# Interface edits in a nanobody designed against an archaeal peptidase S26 domain

An aspartate in a loop was the most distinctive residue of the site, offering a negative charge amid mostly uncharged side chains and backbone groups. It belonged to the target, a peptidase S26 domain-containing protein from Archaea. All structures and binding effects were computed, and none was measured.

Target sequence: MEKLHVTIRGTSMLPSLKDGQDIICTVYCGQEISVGQVVIFTHPFDNNITAAKRVKIVNDDKLFVEGDNPDPLSSDDSHNFGYIEISSVIAVAD

Starting nanobody: EVQLVESGGGLVQPGGSLRLSCAASGGTLSNSVVGWFRQAPGKEREFVAAIRVPNGITAYADSVKGRFTISADNSKNTAYLQMNSLKPEDTAVYYCAKMSARGNHDWGQGTLVTVSS

Backbone model:
């Protein structure tokens, strides 16, 4: 599977992933996604924004994703924009 | 429930080209991730290409990059795999799939591609 190097920006994934941290992701090609994985995806309301969040709920074609940071002001995630389509997922990491 | 039917397989000489089609019914591909996979005799099914239909973003296996192109036509509810510069090692049954994050993809029946002199 093709790999993608991603640099994390912002604080929404603290304490797990820090601003400026590099992670190696697997390009999403339809493989099974599990709760607890991190997904790299295109923001549902802004195609110019790429985000990283943790998967909390998995449906066949949709995911509920959430930042790891307990500060509720730190993360624009599924609490704000709802489920994301798996067609918006670019890559997956553990 | 979506149903997928592949077509366009056949016998072709090395260096030749084929275009595979994956027609969907009973549901739309327009919000989907669609993939092509292949299975050679005695081998496991392997990933070939995927497209995120809404935005056209694609991914390819290293073995086919630069030779194969995946595309979709929403007006026909159909995905395609253009296969150029075919090699004997591309010989396989080709399957299309509508991908599921839970791993229970919707699969087509497959179409045989044989690359031989």
């Amino acid at each position: 599977m093709e790999k993608l190097h991603v640099t994390i920006r912002g604080t929404s994934m603290l304490p797990s992933l820090k601003d400026g941290q590099d992670i190696i992701c697997t390009v999403y090609c339809g493989q099974e996604i599990s709760v607890g994985q991190v997904v790299i995806f295109t923001h549902p309301f802004d195609n110019n924004i790429t985000a990283a969040k943790r998967v909390k709920i998995v449906n066949d074609d949709k995911l509920f994703v959430e930042g790891d940071n307990p500060d509720p002001l730190s993360s624009d995630d599924s609490h704000n924009f709802g489920y994301i389509e798996i067609s918006s997922v670019i890559a997956v990491a553990d | 429930e979506v149903q997928l039917v592949e077509s366009g397989g056949g016998l072709v000489q090395p260096g030749g080209s084929l275009r595979l089609s994956c027609a969907a019914s009973g549901g739309t591909l327009s919000n989907s991730v669609v993939g092509w996979f292949r299975q050679a005799p005695g081998k496991e099914r392997e990933f070939v290409a995927a497209i995120r239909v809404p935005n056209g973003i694609t991914a390819y296996a290293d073995s086919v990059k630069g030779r194969f192109t995946i595309s979709a036509d929403n007006s026909k509810n159909t995905a395609y795999l253009q296969m150029n510069s075919l090699k004997p090692e591309d010989t396989a049954v080709y399957y299309c799939a509508k991908m599921s994050a839970r791993g229970n993809h919707d699969w087509g029946q497959g179409t045989l591609v044989t690359v031989s002199s």

Numbering ran sequentially along each chain, without an antibody scheme, and residues not marked as the target's are the binder's. In the starting model, Ser100, Ala101 and Arg102 of CDR3 gathered around that aspartate, target Asp60, while CDR1 and CDR2 met target Cys29 and the helical Ile86 and Ser87. Each mutant was built on the best design so far, called the template.

## Asn31→His/Ser100→Tyr/Arg102→Asn

Engineered into the starting design, Asn31→His/Ser100→Tyr/Arg102→Asn greatly loosened predicted binding. Asn31 had made a backbone hydrogen bond to target Ser87, while Ser100 hydrogen-bonded to target Asp60 and Arg102 formed a salt bridge with it. The mutant could not be placed reliably. Replacing both partners of the carboxylate was a plausible cause, although no edit was isolated.

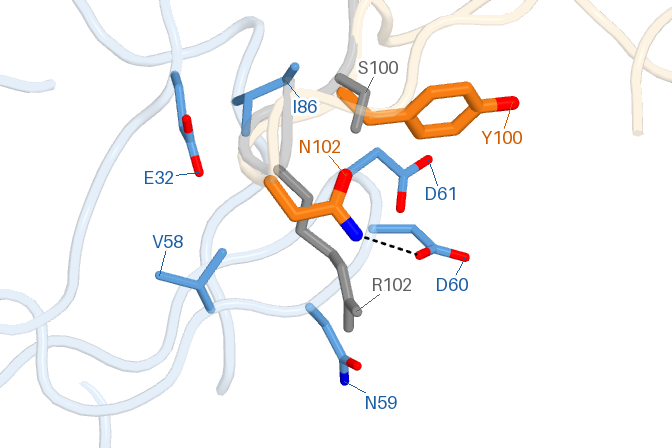
Arg102→Asn and Ser100→Tyr near target Asn59, Asp60 and Asp61, with old side chains gray, new ones orange and target residues blue. Only one of the repeated predictions is pictured each time, with dashes for its possible hydrogen bonds; the text goes by what most predictions agree on, which may be fewer bonds.

## Val33→Thr/Arg52→Asn/Met99→Tyr

The Val33→Thr/Arg52→Asn/Met99→Tyr mutant was dropped, being predicted to bind far worse. Val33 had rested on target Ile86 and Ser87, Met99 had covered target Gly30, and Arg52 had hydrogen-bonded to the backbone of target Tyr28, Val89 and Ile90. No dependable complex emerged, so the effects of added polarity, shorter reach and aromatic bulk could not be separated.

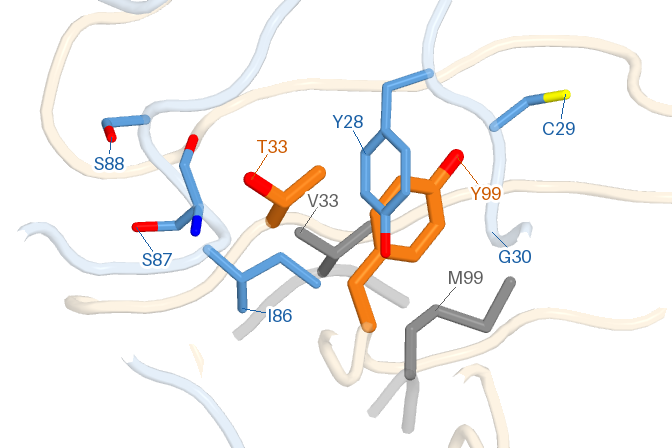
Met99→Tyr and Val33→Thr near target Tyr28, Cys29, Gly30, Ile86 and Ser87.

## Pro54→Ser

Put simply, Pro54→Ser was predicted to make the binder stick far less tightly. The CDR2 proline had lain against target Ser87, and the mutant's position on the target was uncertain. Because proline restricts the backbone, serine may have cost both a small nonpolar contact and the shape of the loop.

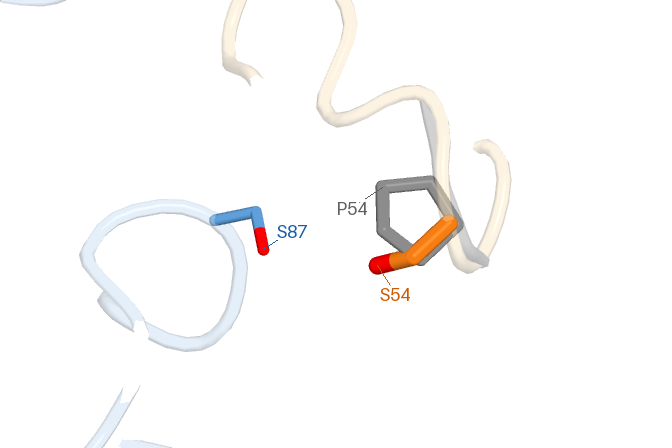
Pro54→Ser beside target Ser87, laid onto the template's pose.

## Val33→Ile/Met99→Leu/Gly103→Met

Under Val33→Ile/Met99→Leu/Gly103→Met, computed affinity rose, and the mutant became the template. Ile33, one carbon larger than valine, kept target Ile86 and Ser87 and also reached target Tyr28. Leu99 still covered target Gly30, and Met103 lay against target Gln31 and Glu32, where glycine had only grazed the latter.

Elsewhere, Asn104 gained a hydrogen bond to target Asp60 and His105 met target Gly30, while Ala50 left target Cys29. Fuller packing probably helped, but no single edit could be credited.

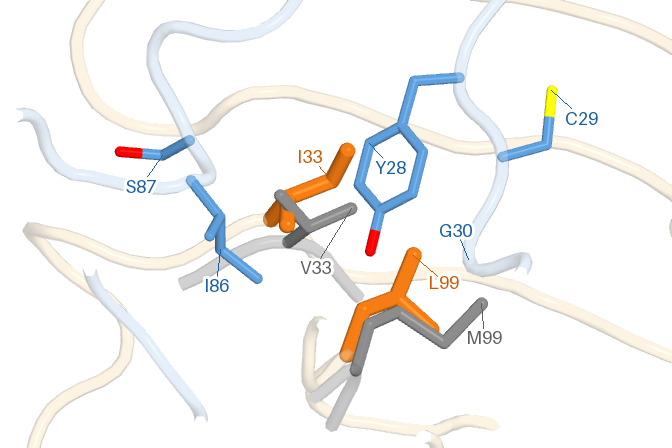
Val33→Ile and Met99→Leu near target Tyr28, Gly30, Ile86 and Ser87.

## Ile57→Ser/Arg102→His/Met103→Thr

With Ile57→Ser/Arg102→His/Met103→Thr in place, the binder was expected to bind far worse. Ile57 had only brushed target Thr42, whereas Arg102 had lain along target Val58, Asn59 and Asp60, and Met103 against target Gln31 and Glu32. No trustworthy pose was obtained. Histidine, shorter than arginine and mostly neutral, would probably not sustain the salt bridge, though the other edits may have contributed.

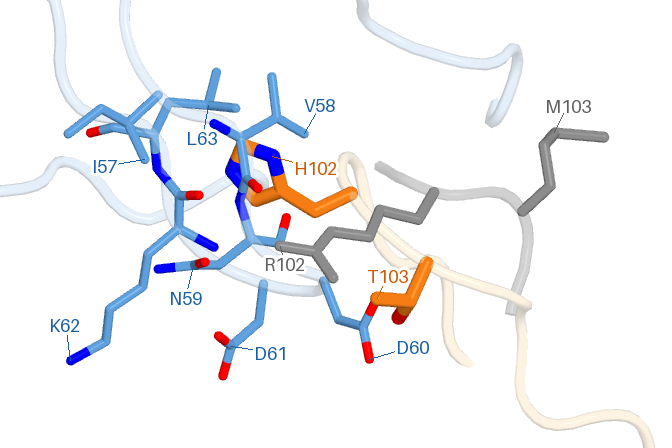
Arg102→His and Met103→Thr, laid onto the template's pose, near target Val58, Asn59 and Asp60.

## Arg52→Ile

Introduced into the template, Arg52→Ile sharply loosened modelled binding. Arginine had donated hydrogen bonds to the backbone of target Tyr28, Val89 and Ile90, and the mutant had no well-defined placement. A branched hydrocarbon cannot make such bonds and may have left polar backbone groups without partners.

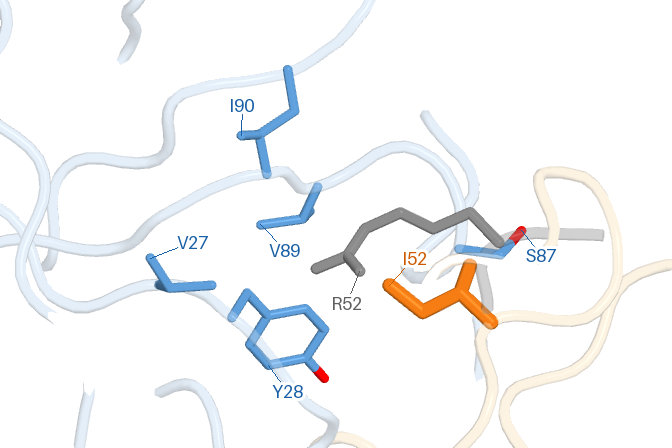
Arg52→Ile near target Tyr28, Ser87, Val89 and Ile90.

## Ser32→Thr/Leu99→Met/Gly103 from Met

The Ser32→Thr/Leu99→Met/Met103→Gly mutant was predicted to bind better and was kept as the template. It retained Ile33 and restored the original CDR3. Thr32, like serine, only skimmed target Ser87, Met99 covered target Gly30 as leucine had, and Gly103 gave up the packing against target Gln31 and Glu32.

Ile33 gained target Gly30, Phe47 met target Met1, and Ala50 regained target Cys29. Lost were the contact of Arg52 with target Ser87, a salt bridge from Lys65 to target Glu2, and the bond from Asn104 to target Asp60. This mixed exchange did not clearly explain the gain.

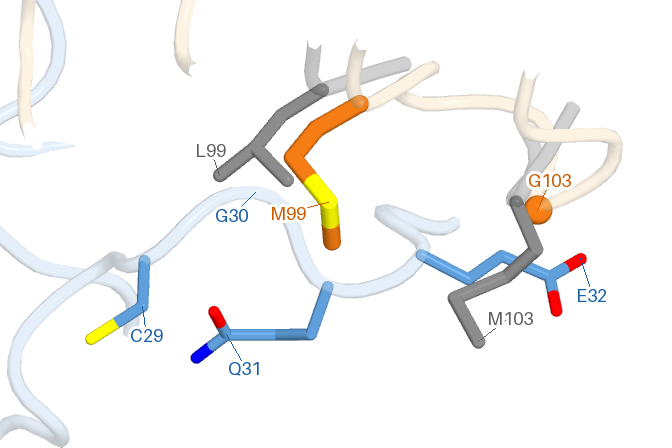
Leu99→Met and Met103→Gly near target Gly30, Gln31 and Glu32.

## Gly103→Met

In short, Gly103→Met made the binder hold far less tightly in the prediction. Glycine had scarcely reached target Glu32, and the mutant could not be positioned with confidence. Methionine had been accepted here alongside Ser32 and Leu99, so its effect seemed to depend on its neighbours, perhaps through crowding or the shape of CDR3.

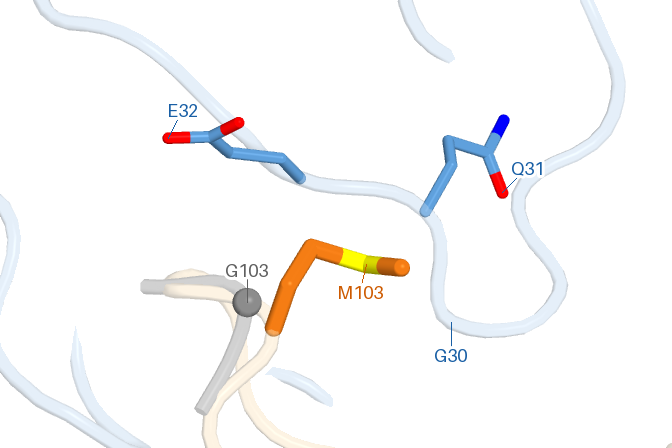
Gly103→Met near target Gly30, Gln31 and Glu32.

## Met99→Arg/Ser100→Asp/Gly103→Val

Under Met99→Arg/Ser100→Asp/Gly103→Val, predicted affinity fell steeply. Met99 had covered target Gly30, Ser100 had bonded to target Asp60, and Gly103 had grazed target Glu32. No reliable complex remained. Repulsion between the new Asp100 and target Asp60 was one possible cause, as were charge at position 99 and branching at 103.

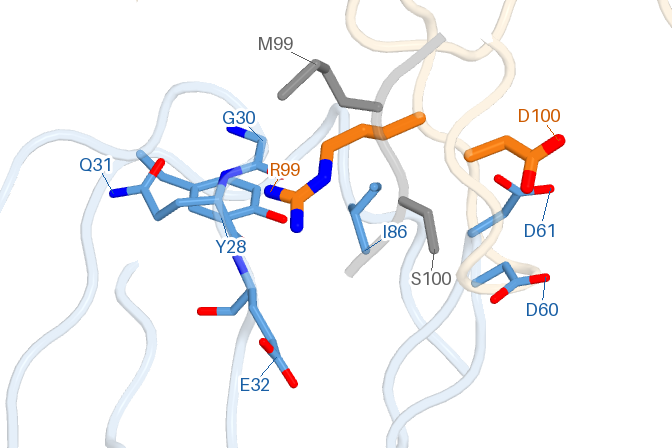
Met99→Arg and Ser100→Asp, laid onto the template's pose, near target Gly30, Asp60 and Asp61.

## Thr32→Ile

With Thr32→Ile in place, the binder was expected to bind worse. Both residues made only marginal contact with target Ser87. However, Arg52 lost its hydrogen bonds to the backbone of target Tyr28 and Ile90, and target Cys29 exchanged contact with the binder's Phe47 for its Ile33 and Arg52. The effect therefore appeared indirect, possibly a shift in how the loops sat.

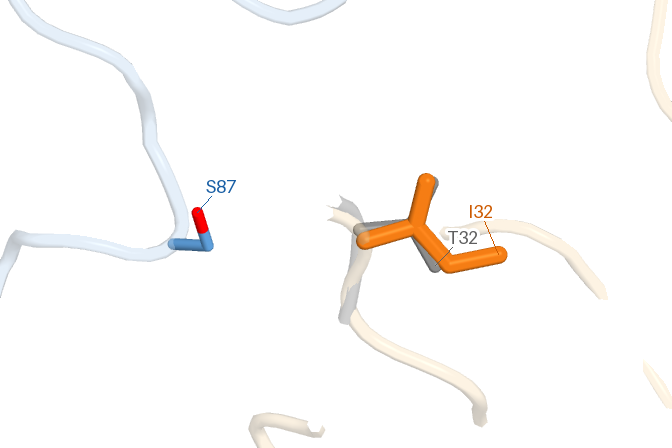
Thr32→Ile beside target Ser87.

## Asn31→Asp/Met99→Val/Ser100→Gly

Engineered into the template, Asn31→Asp/Met99→Val/Ser100→Gly greatly weakened computed binding. Asp31 kept the backbone bond to target Ser87 and Val99 still met target Gly30, but Gly100 lost the hydrogen bond to target Asp60. Packing also lapsed between Ile33 and target Gly30, Ala101 and target Ile33, and Arg102 and target Asp60. The contacts pointed toward the missing serine, without isolating it.

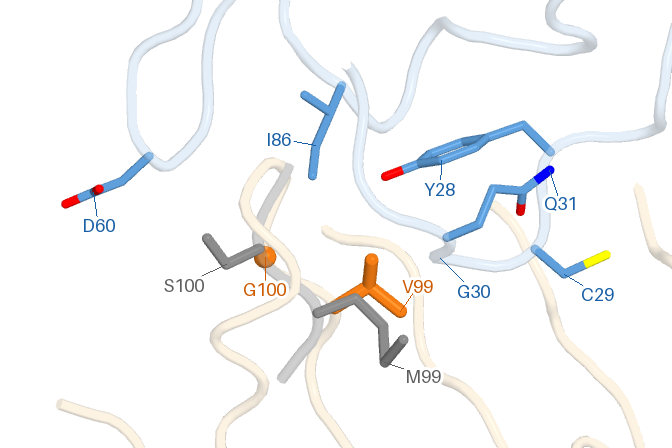
Met99→Val and Ser100→Gly near target Tyr28, Gly30, Asp60 and Ile86.

## Ser100→His

The Ser100→His mutant was discarded, with far worse predicted binding. Histidine hydrogen-bonded to target Asp61 instead of target Asp60. Ile33, Phe47 and Ala50 lost contact with target Gly30, Met1 and Cys29, respectively, and gains that included a salt bridge from Lys65 to target Glu2 did not compensate. The ring was probably too large for the place serine had occupied.

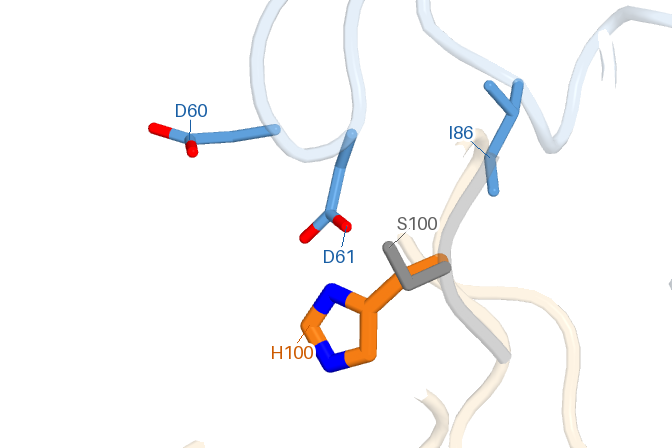
Ser100→His near target Asp60, Asp61 and Ile86.

## Arg52→Ser

Put simply, Arg52→Ser was predicted to make the binder stick more tightly, and it was carried into the template. Serine replaced arginine's bonds to target Tyr28, Val89 and Ile90 with a hydrogen bond to the backbone of target Ser87. Asn55 also bonded to that backbone, and Ile57 settled against target Cys29. Phe47 left target Met1 and Cys29, and Arg102 lost packing against target Asp60 but kept its salt bridge.

A small polar residue may have let CDR2 sit closer while still satisfying the target backbone. Isoleucine had offered no hydrogen bond, and the larger asparagine had been tried only with other edits.

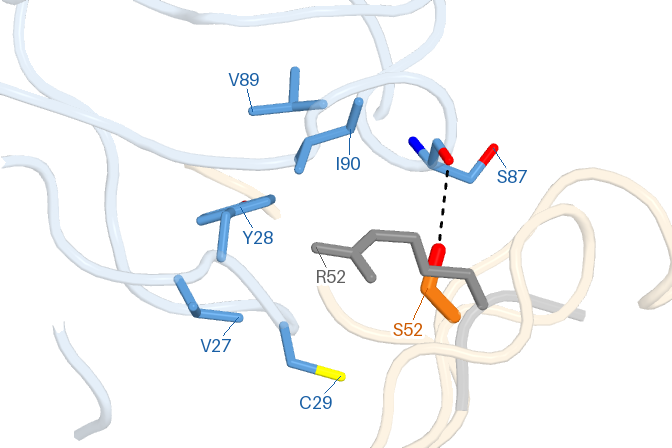
Arg52→Ser near target Tyr28, Cys29, Ser87, Val89 and Ile90.

## Ile33→Phe

Under Ile33→Phe, modelled affinity moved downward. The ring touched the same target residues as isoleucine: Tyr28, Cys29, Gly30, Ile86 and Ser87. Yet Asn31 and Ser52 lost their hydrogen bonds to target Ser87, and Ile57 left target Cys29. Despite renewed contacts from Lys65 to target Glu2 and Arg102 to target Asp60, the extra bulk seemed to hold neighbouring residues away.

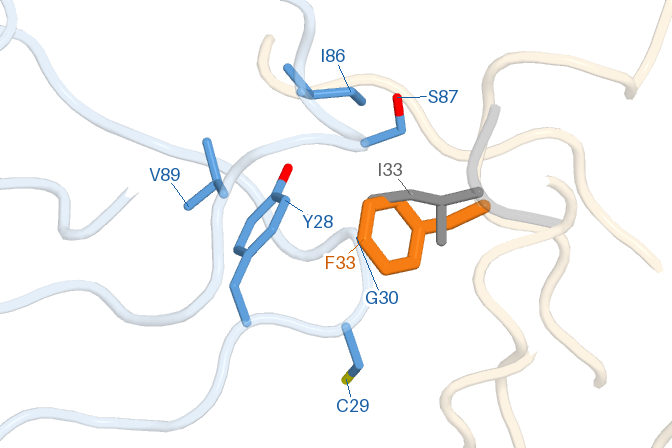
Ile33→Phe near target Tyr28, Cys29, Gly30, Ile86 and Ser87.

## Asn104→Arg

With Asn104→Arg in place, the binder was expected to bind about the same, and the template was retained. Asn104 had again been hydrogen-bonded to target Asp60, which arginine only brushed, while Arg102 gained contact with target Val58. The bond thus appeared dispensable, and the added positive charge produced no new salt bridge.

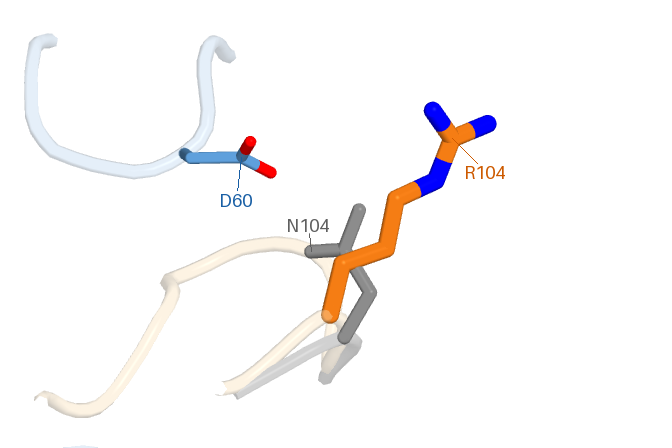
Asn104→Arg beside target Asp60.

## Asn31→Arg/Ile33→Tyr/Gly103→Asp

Built into the template, Asn31→Arg/Ile33→Tyr/Gly103→Asp severely loosened predicted binding. Asn31 had bonded to target Ser87, Ile33 had bridged the target's Cys29 loop and Ile86 helix, and Gly103 had sat near target Glu32. The mutant gave no credible pose. Aromatic bulk at position 33 or an acid near the target glutamate could each have contributed.

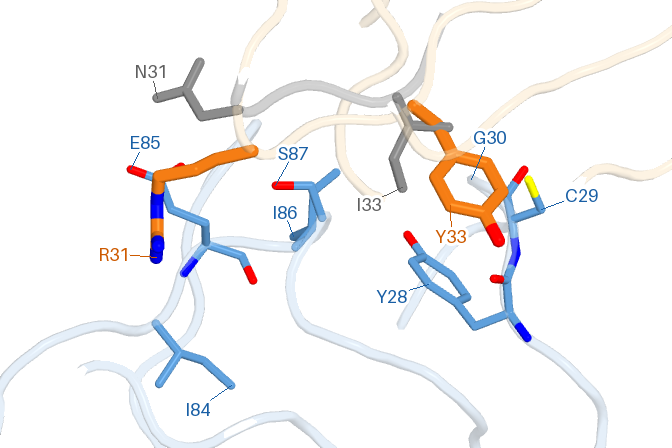
Ile33→Tyr and Asn31→Arg, laid onto the template's pose, near target Tyr28, Cys29, Ile86 and Ser87.

## Asn31→Tyr/Ala50→Ile/Arg102→Asn

The Asn31→Tyr/Ala50→Ile/Arg102→Asn mutant was dropped, its computed binding being far worse. Asn31 had bonded to target Ser87, Ala50 had touched target Cys29, and Arg102 had paired with target Asp60. The new contacts could not be established. Loss of the charge pair was again a candidate cause, as was crowding by the two enlarged side chains.

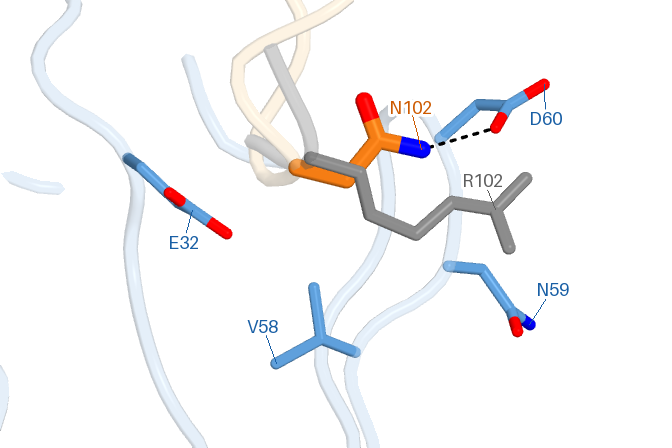
Arg102→Asn near target Val58, Asn59 and Asp60.

## Ser32→Thr/Val33→Ile/Arg52→Ser

The best design overall carried Ser32→Thr/Val33→Ile/Arg52→Ser. It was predicted to bind far better than the starting nanobody, with a confidently modelled interface.

Final sequence: EVQLVESGGGLVQPGGSLRLSCAASGGTLSNTIVGWFRQAPGKEREFVAAISVPNGITAYADSVKGRFTISADNSKNTAYLQMNSLKPEDTAVYYCAKMSARGNHDWGQGTLVTVSS

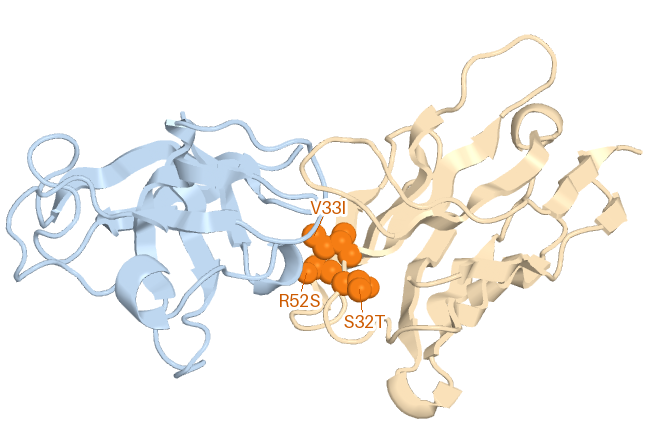
The whole final complex, with the target pale blue, the binder pale orange and side chains differing from the start as orange spheres.

At target Asp60, the predictions favored a small hydrogen-bonding residue, Ser100, beside the long cation Arg102, although that arginine was never replaced alone. Between them, Ala101 made backbone hydrogen bonds with target Ile33 and Asp60, while Lys98 paired with target Asp61 and Met99 covered target Gly30.

Between the target's Cys29 loop and its helix, they favored a medium aliphatic residue, with isoleucine preferred to phenylalanine at position 33 and threonine to isoleucine at 32. Around target Ser87, they favored the small, polar Ser52 and the rigid Pro54, supported by hydrogen bonds from Asn31 and Asn55, with Ala50 and Ile57 resting on target Cys29.

The predictions argued against aromatic bulk at position 33, a branched hydrophobe at 52, loss of the proline at 54, a large side chain at 100 and, less certainly, an acid at 100 or loss of charge at 102. Glycine was the safest choice at 103. Overall, they favored side chains compact enough to let all three loops keep their hydrogen bonds to the target.